# Editing a minibinder against pyrophosphorylase

The target is pyrophosphorylase, or possibly one domain of it.

Target sequence: MSRVLSTEQAKAAIGQVQSIINGGFTDQISALDAQGRVLSDPNVWDGPLAAQFRGSTWPETKAALDKAKEELEQLRGQLQKISQDIFSAGGGA

Starting binder sequence: MSLKDIVKEAFESSGDDDPDLLDFMLDAAEEVEEDPDISPKVASTILSFFVTLIKLRRRMRRRS

Here is the predicted structure of the unmutated complex.
């Protein structure tokens, strides 16, 4: 397997991976975070099940979402560094 | 088909096996149908949260 594709092929492949990582996962994580914050407001949803959501369901989900987001950002940073190293070595060409 | 049935089928179809999460989702679906103080917007948000969460958990498992 070739270690390095052409500069334009490498740039395109990195961009495609970044888009896959950022698009669907990031959007779903952001939606869940926003929805969870809304549902945690007792002025919006209150009662015994809402209290259970605030006390356990949401904190557990929030922790899992934060971990997933951290992993995606870490991967994004690794891909960004690879892209920067490739383009810096070629002088932006 | 009741909201409870929809949520149960979605959860089971995803291959998820967290019984505490399933129990909460079913209880919330029942509350959405029974509690007149829950607005249609809040009900939609609760269901959208569950569906989105089920789909995301499935993707994170990569086995369903």
């Amino acid at each position: 397997m070739s270690r390095v594709l052409s500069t334009e092929q490498a740039k395109a492949a990195i961009g495609q991976v970044q888009s896959i990582i950022n698009g669907g996962f990031t959007d779903q994580i952001s939606a869940l975070d926003a929805q969870g914050r809304v549902l945690s407001d007792p002025n919006v949803w209150d009662g015994p099940l809402a209290a259970q959501f605030r006390g356990s369901t949401w904190p557990e989900t929030k922790a899992a979402l934060d971990k997933a987001k951290e992993e995606l950002e870490q991967l994004r940073g690794q891909l960004q560094k690879i892209s920067q190293d490739i383009f810096s070595a070629g002088g932006g060409a | 088909m009741s909201l409870k049935d929809i949520v149960k089928e979605a959860f089971e179809s995803s291959g998820d096996d967290d019984p505490d999460l399933l129990d909460f989702m079913l209880d919330a679906a029942e509350e959405v149908e029974e509690d007149p103080d829950i607005s249609p917007k809040v009900a939609s948000t609760i269901l959208s949260f569950f569906v989105t969460l089920i789909k995301l958990r499935r993707r994170m498992r990569r086995r369903s």

Every structure and effect described here comes from computer prediction rather than measurement.

## Step 1: F24L and E31R

Both edits fall in the binder's second helix. F24 rests against target L49, Q52, F53 and T57, while E31 touches target L49 and hydrogen-bonds to W45. Computed binding drops sharply, and the starting sequence remains the working design. No reliable complex emerges. Shrinking the aromatic ring or reversing the charge could each be responsible.

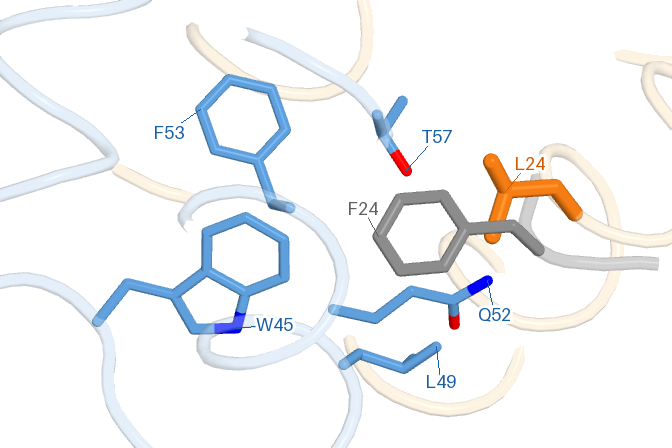
F24L beside target W45, L49, Q52, F53 and T57, with the old side chain gray, the new one orange and target residues blue. These views use one predicted model apiece and draw its polar contacts as dashes; a bond that most other predictions lack is treated as absent in the text.

## Step 2: D27Q

Binder D27, in the same helix, lies against target L49. With glutamine, computed binding hardly moves, so D27 stays. The longer, neutral side chain also meets L49, suggesting that this contact needs no negative charge.

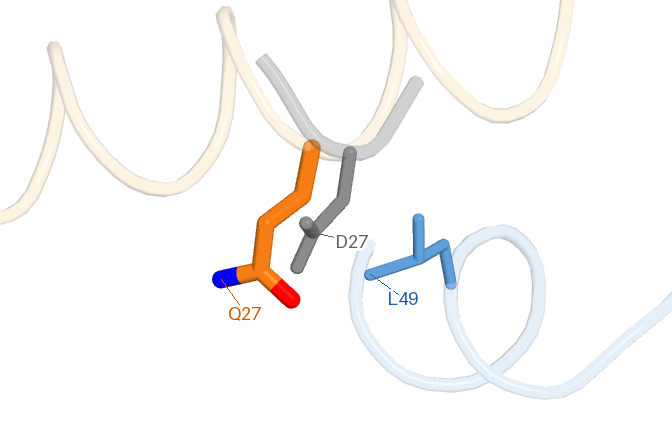
D27Q with target L49.

## Step 3: L56V

L56, in the binder's third helix, contacts target F25, I29 and L32. The valine variant is predicted to bind better and becomes the working design. V56 keeps F25 and L32 but trades I29 for Q28. A shorter hydrophobic side chain may let the helices settle together more comfortably.

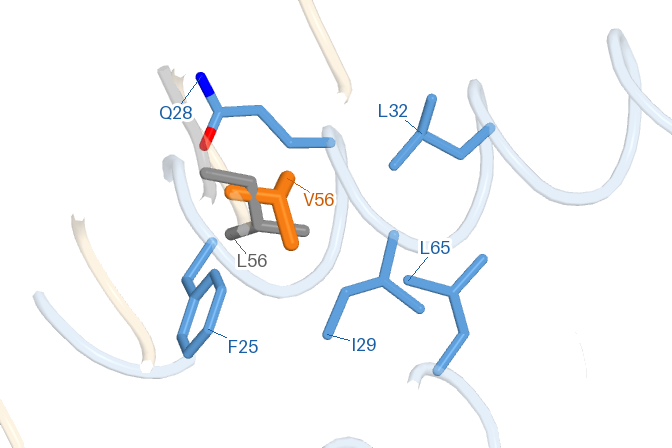
L56V among target F25, Q28, I29, L32 and L65.

## Step 4: K55L and V56I

Binder K55 only grazes target Q28, while its neighbor V56 touches F25, Q28 and L32. Computed binding falls steeply, and both edits are dropped. L55 finds no lasting partner, I56 adds target I29 and L65, and binder T52 loses Q28. Extra bulk at 56 may disturb the fit despite reaching more residues, though K55L could also contribute.

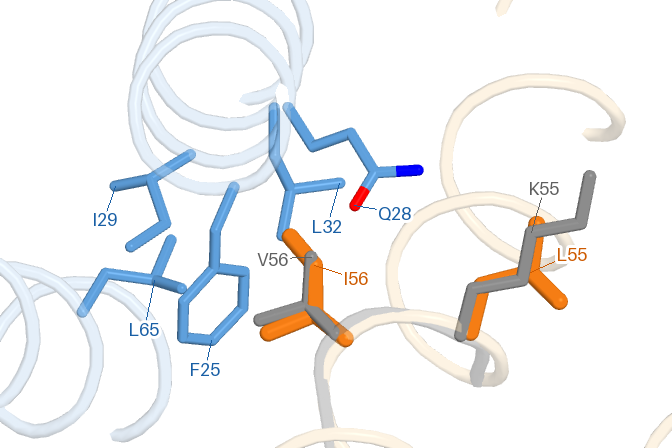
V56I and K55L near target F25, Q28, I29, L32 and L65.

## Step 5: I46W

I46, in the binder's third helix, nestles against target L39 and W45. Tryptophan is predicted to bind far worse, so isoleucine stays. The complex can no longer be modelled with confidence, probably because the large double ring has too little room.

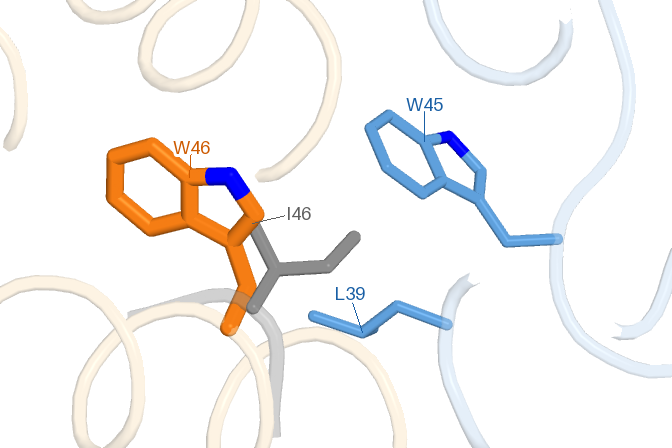
I46W with target L39 and W45.

## Step 6: I38T

Binder I38 sits in a loop and brushes target W45. Computed binding is essentially unchanged, and the edit is set aside. T38 makes no persistent contact, and binder E31 loses its hydrogen bond to W45. Neither interaction appears essential.

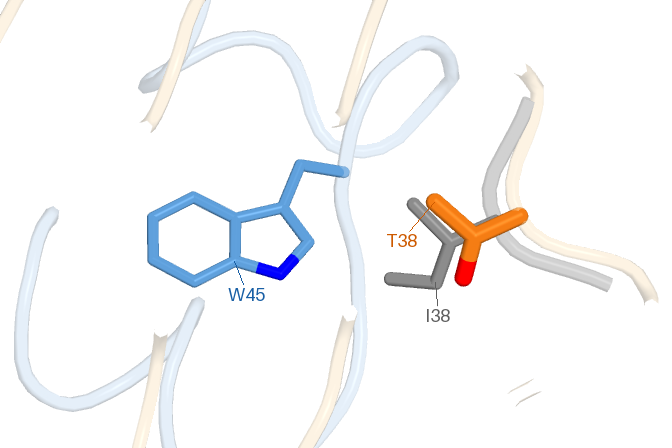
I38T near target W45.

## Step 7: R59P

R59, late in the binder's third helix, leans on target F25 and hydrogen-bonds to Q28. Computed binding goes down, and arginine is retained. P59 loses both interactions, although binder V56 gains target L65 and binder M60 gains A64. The lost contacts probably matter, and proline, which lacks a backbone NH, may also distort the helix.

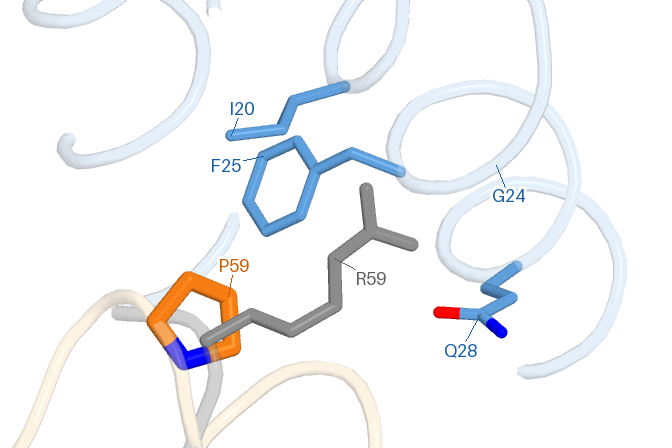
R59P near target I20, G24, F25 and Q28.

## Step 8: L53T and R59Q

Binder L53 meets target L32 and T61 in the same helix as R59, the partner of F25 and Q28. This pair is predicted to bind worse and is discarded. T53 only skims L32, while Q59 keeps F25 without the hydrogen bond to Q28. Either less hydrophobic packing or the missing bond could explain the decline.

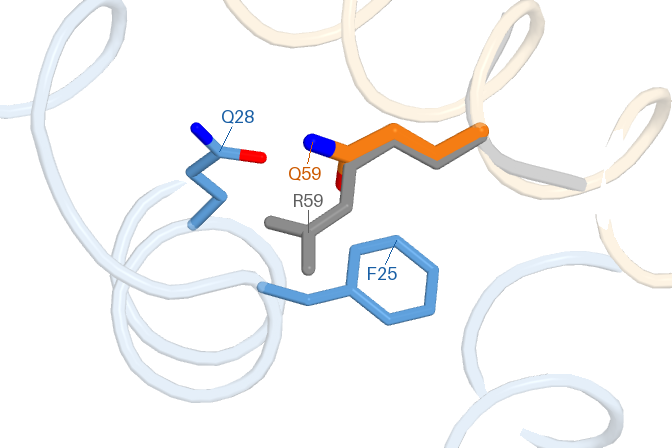
R59Q with target F25 and Q28, the old binder superimposed on the new pose.

## Step 9: V42S and V56A

Two valines in the binder's third helix change: V42, which touches target V44, and V56, which touches F25, Q28 and L32. Computed binding plunges, leaving the working design as it was. No dependable pose is found. Both edits remove hydrophobic surface, so the loss cannot be assigned to either alone.

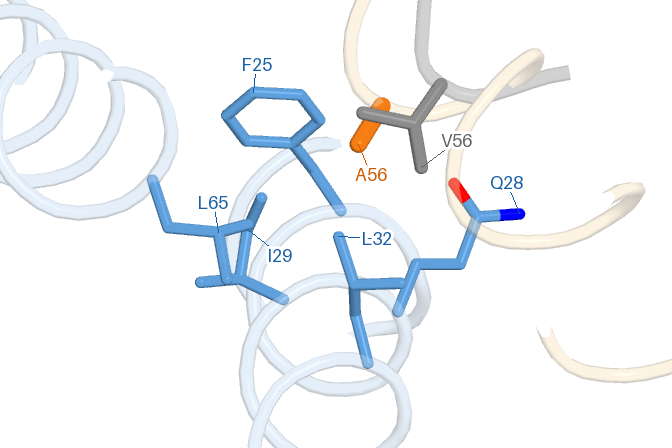
V56A among target F25, Q28, I29, L32 and L65.

## Step 10: K55S

Binder K55, with its slight contact to target Q28, now changes alone. The variant is predicted to bind about as well, and lysine stays. S55 forms a hydrogen bond to Q28, but a bond at the interface's edge may merely replace one to water.

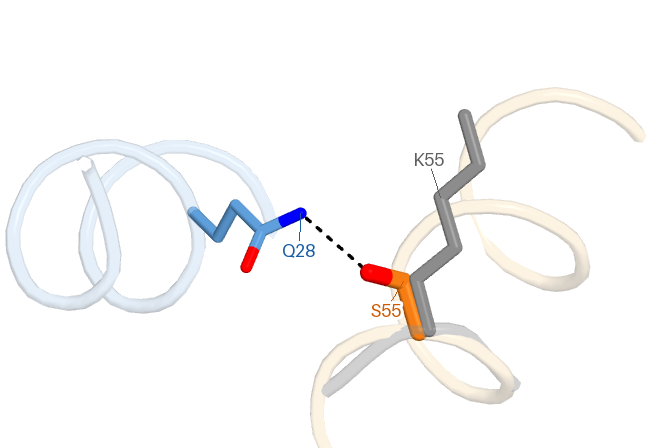
K55S with target Q28.

## Step 11: L21M and F24L

In the binder's second helix, L21 lightly touches target T57, and F24 spans L49, Q52, F53 and T57. Computed binding declines, and neither edit is kept. M21 has no stable partner, L24 loses Q52 and F53, and binder M60 loses target F25. Leucine probably covers too little of the ring's patch, though L21M may share the cost. A pose survives here, hinting that E31R contributed to the larger drop in step 1.

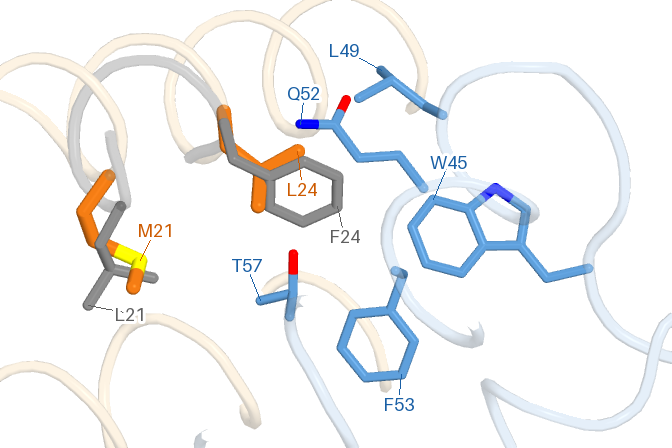
F24L and L21M near target W45, L49, Q52, F53 and T57.

## Step 12: A28P and L53R

Binder A28, in the second helix, just reaches target L49, while binder L53 contacts L32 and T61. The variant is predicted to bind much worse and is dropped. Its placement on the target is uncertain. Proline could break the helix, and arginine would bring a charge against a hydrophobic surface; either might suffice.

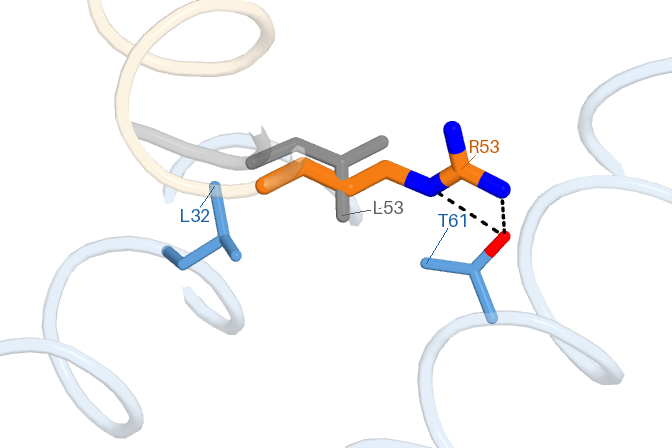
L53R with target L32 and T61.

## Step 13: V32A and T52G

Binder V32, in the second helix, has no consistent target contact. Binder T52, in the third, lies against target Q28 and L32. Computed binding goes up, and both edits enter the working design. A32 still has no partner, and G52 only grazes L32, so the contacts do not explain the gain. Less bulk might ease the packing within the binder or against the target, but neither edit is tested alone.

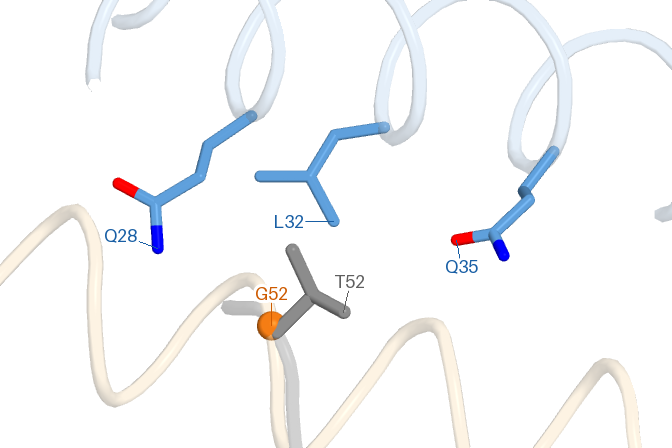
T52G near target Q28, L32 and Q35.

## Step 14: I46L

Binder I46, against target L39 and W45, is exchanged for its isomer. Computed binding holds level, and I46 remains. Leucine keeps both partners, while binder V42 gains target W45 and binder S48 loses its hydrogen bond to Q35. Given the tryptophan result, size seems to matter more here than branching.

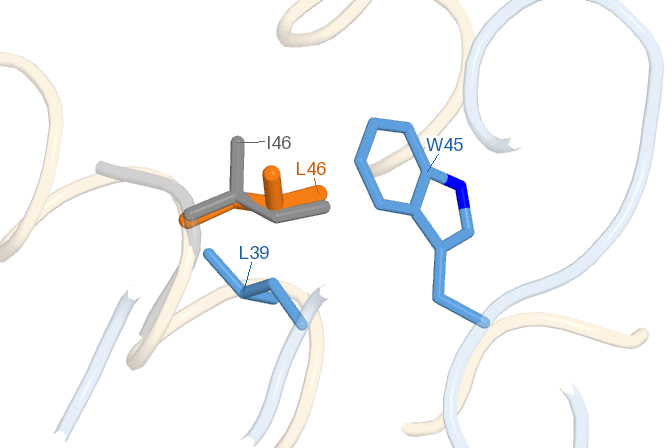
I46L with target L39 and W45.

## Step 15: F24I

This edit alone replaces the binder ring that covers target L49, Q52, F53 and T57. Computed binding goes down dramatically, so F24 stays. No trustworthy pose remains. Isoleucine is hydrophobic too, which suggests that the site needs phenylalanine's broad, flat shape, although isoleucine's branching near the backbone may add strain.

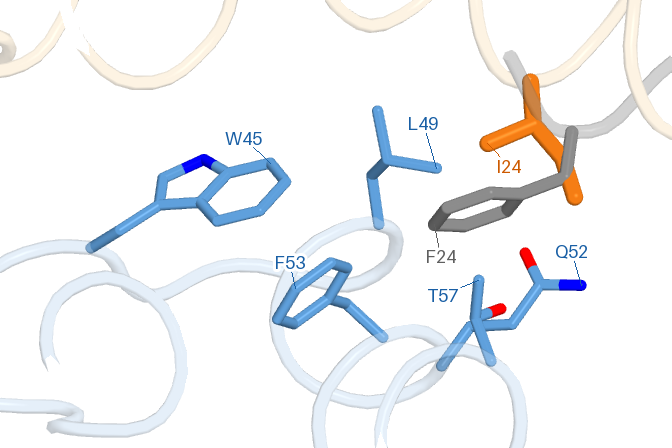
F24I near target W45, L49, Q52, F53 and T57.

## Step 16: R63L

R63, at the end of the binder's third helix, rests on target F25. Leucine is predicted to bind better and joins the working design. L63 contacts target L72 instead. Pairing two leucines probably extends the hydrophobic interface in a way that charged arginine does not.

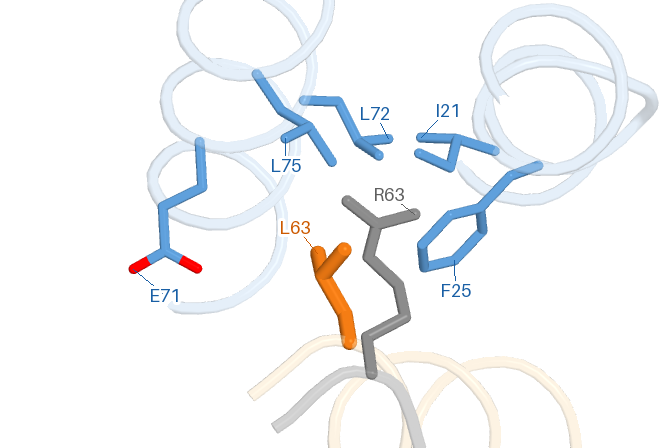
R63L near target I21, F25, E71, L72 and L75.

## The resulting design

The best design carries V32A, T52G, L56V and R63L. It has a confidently modelled interface and is predicted to bind far better than the starting binder.

Final binder sequence: MSLKDIVKEAFESSGDDDPDLLDFMLDAAEEAEEDPDISPKVASTILSFFVGLIKVRRRMRRLS

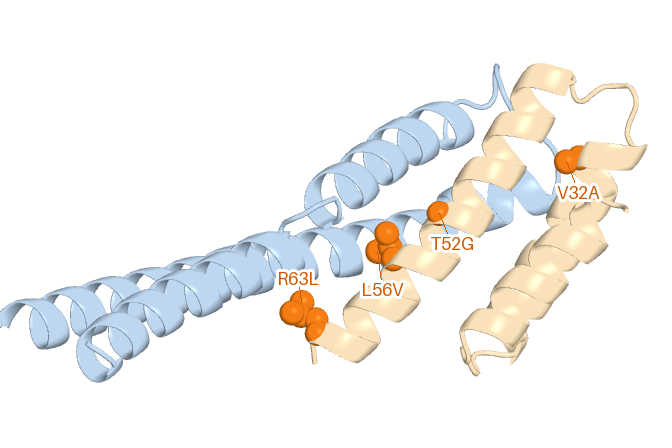
The final complex, with the target pale blue, the binder pale orange and side chains that differ from the start as orange spheres.

## What this target wants

The predictions favor a largely hydrophobic face built from two binder helices. In the second helix, they favor phenylalanine at 24, covering target L49, Q52, F53 and T57. In the third, they favor isoleucine or leucine at 46 against target L39 and W45, compact valine at 56 against F25 and L32, and leucine at 63 against L72. Binder L53 also appears worth keeping, though it changes only in paired edits. Binder F49 spans target L32, Q35, G36, L39, F53 and W58 and looks central, but is never varied.

Among polar residues, the predictions favor binder R59, which in the final model touches target F25 and hydrogen-bonds to Q28 and the G23 backbone. Binder positions 27, 38 and 55 tolerate the polar replacements tried, and small residues at 32 and 52 are favored as a pair.

The predictions argue against an aliphatic residue at binder position 24, tryptophan at 46 and proline at 59. Paired edits also counsel caution with arginine at 31, proline at 28, polar residues at 42 or 53, leucine at 55, and isoleucine or alanine at 56. Throughout, a well-fitted side chain appears to matter more than additional contacts.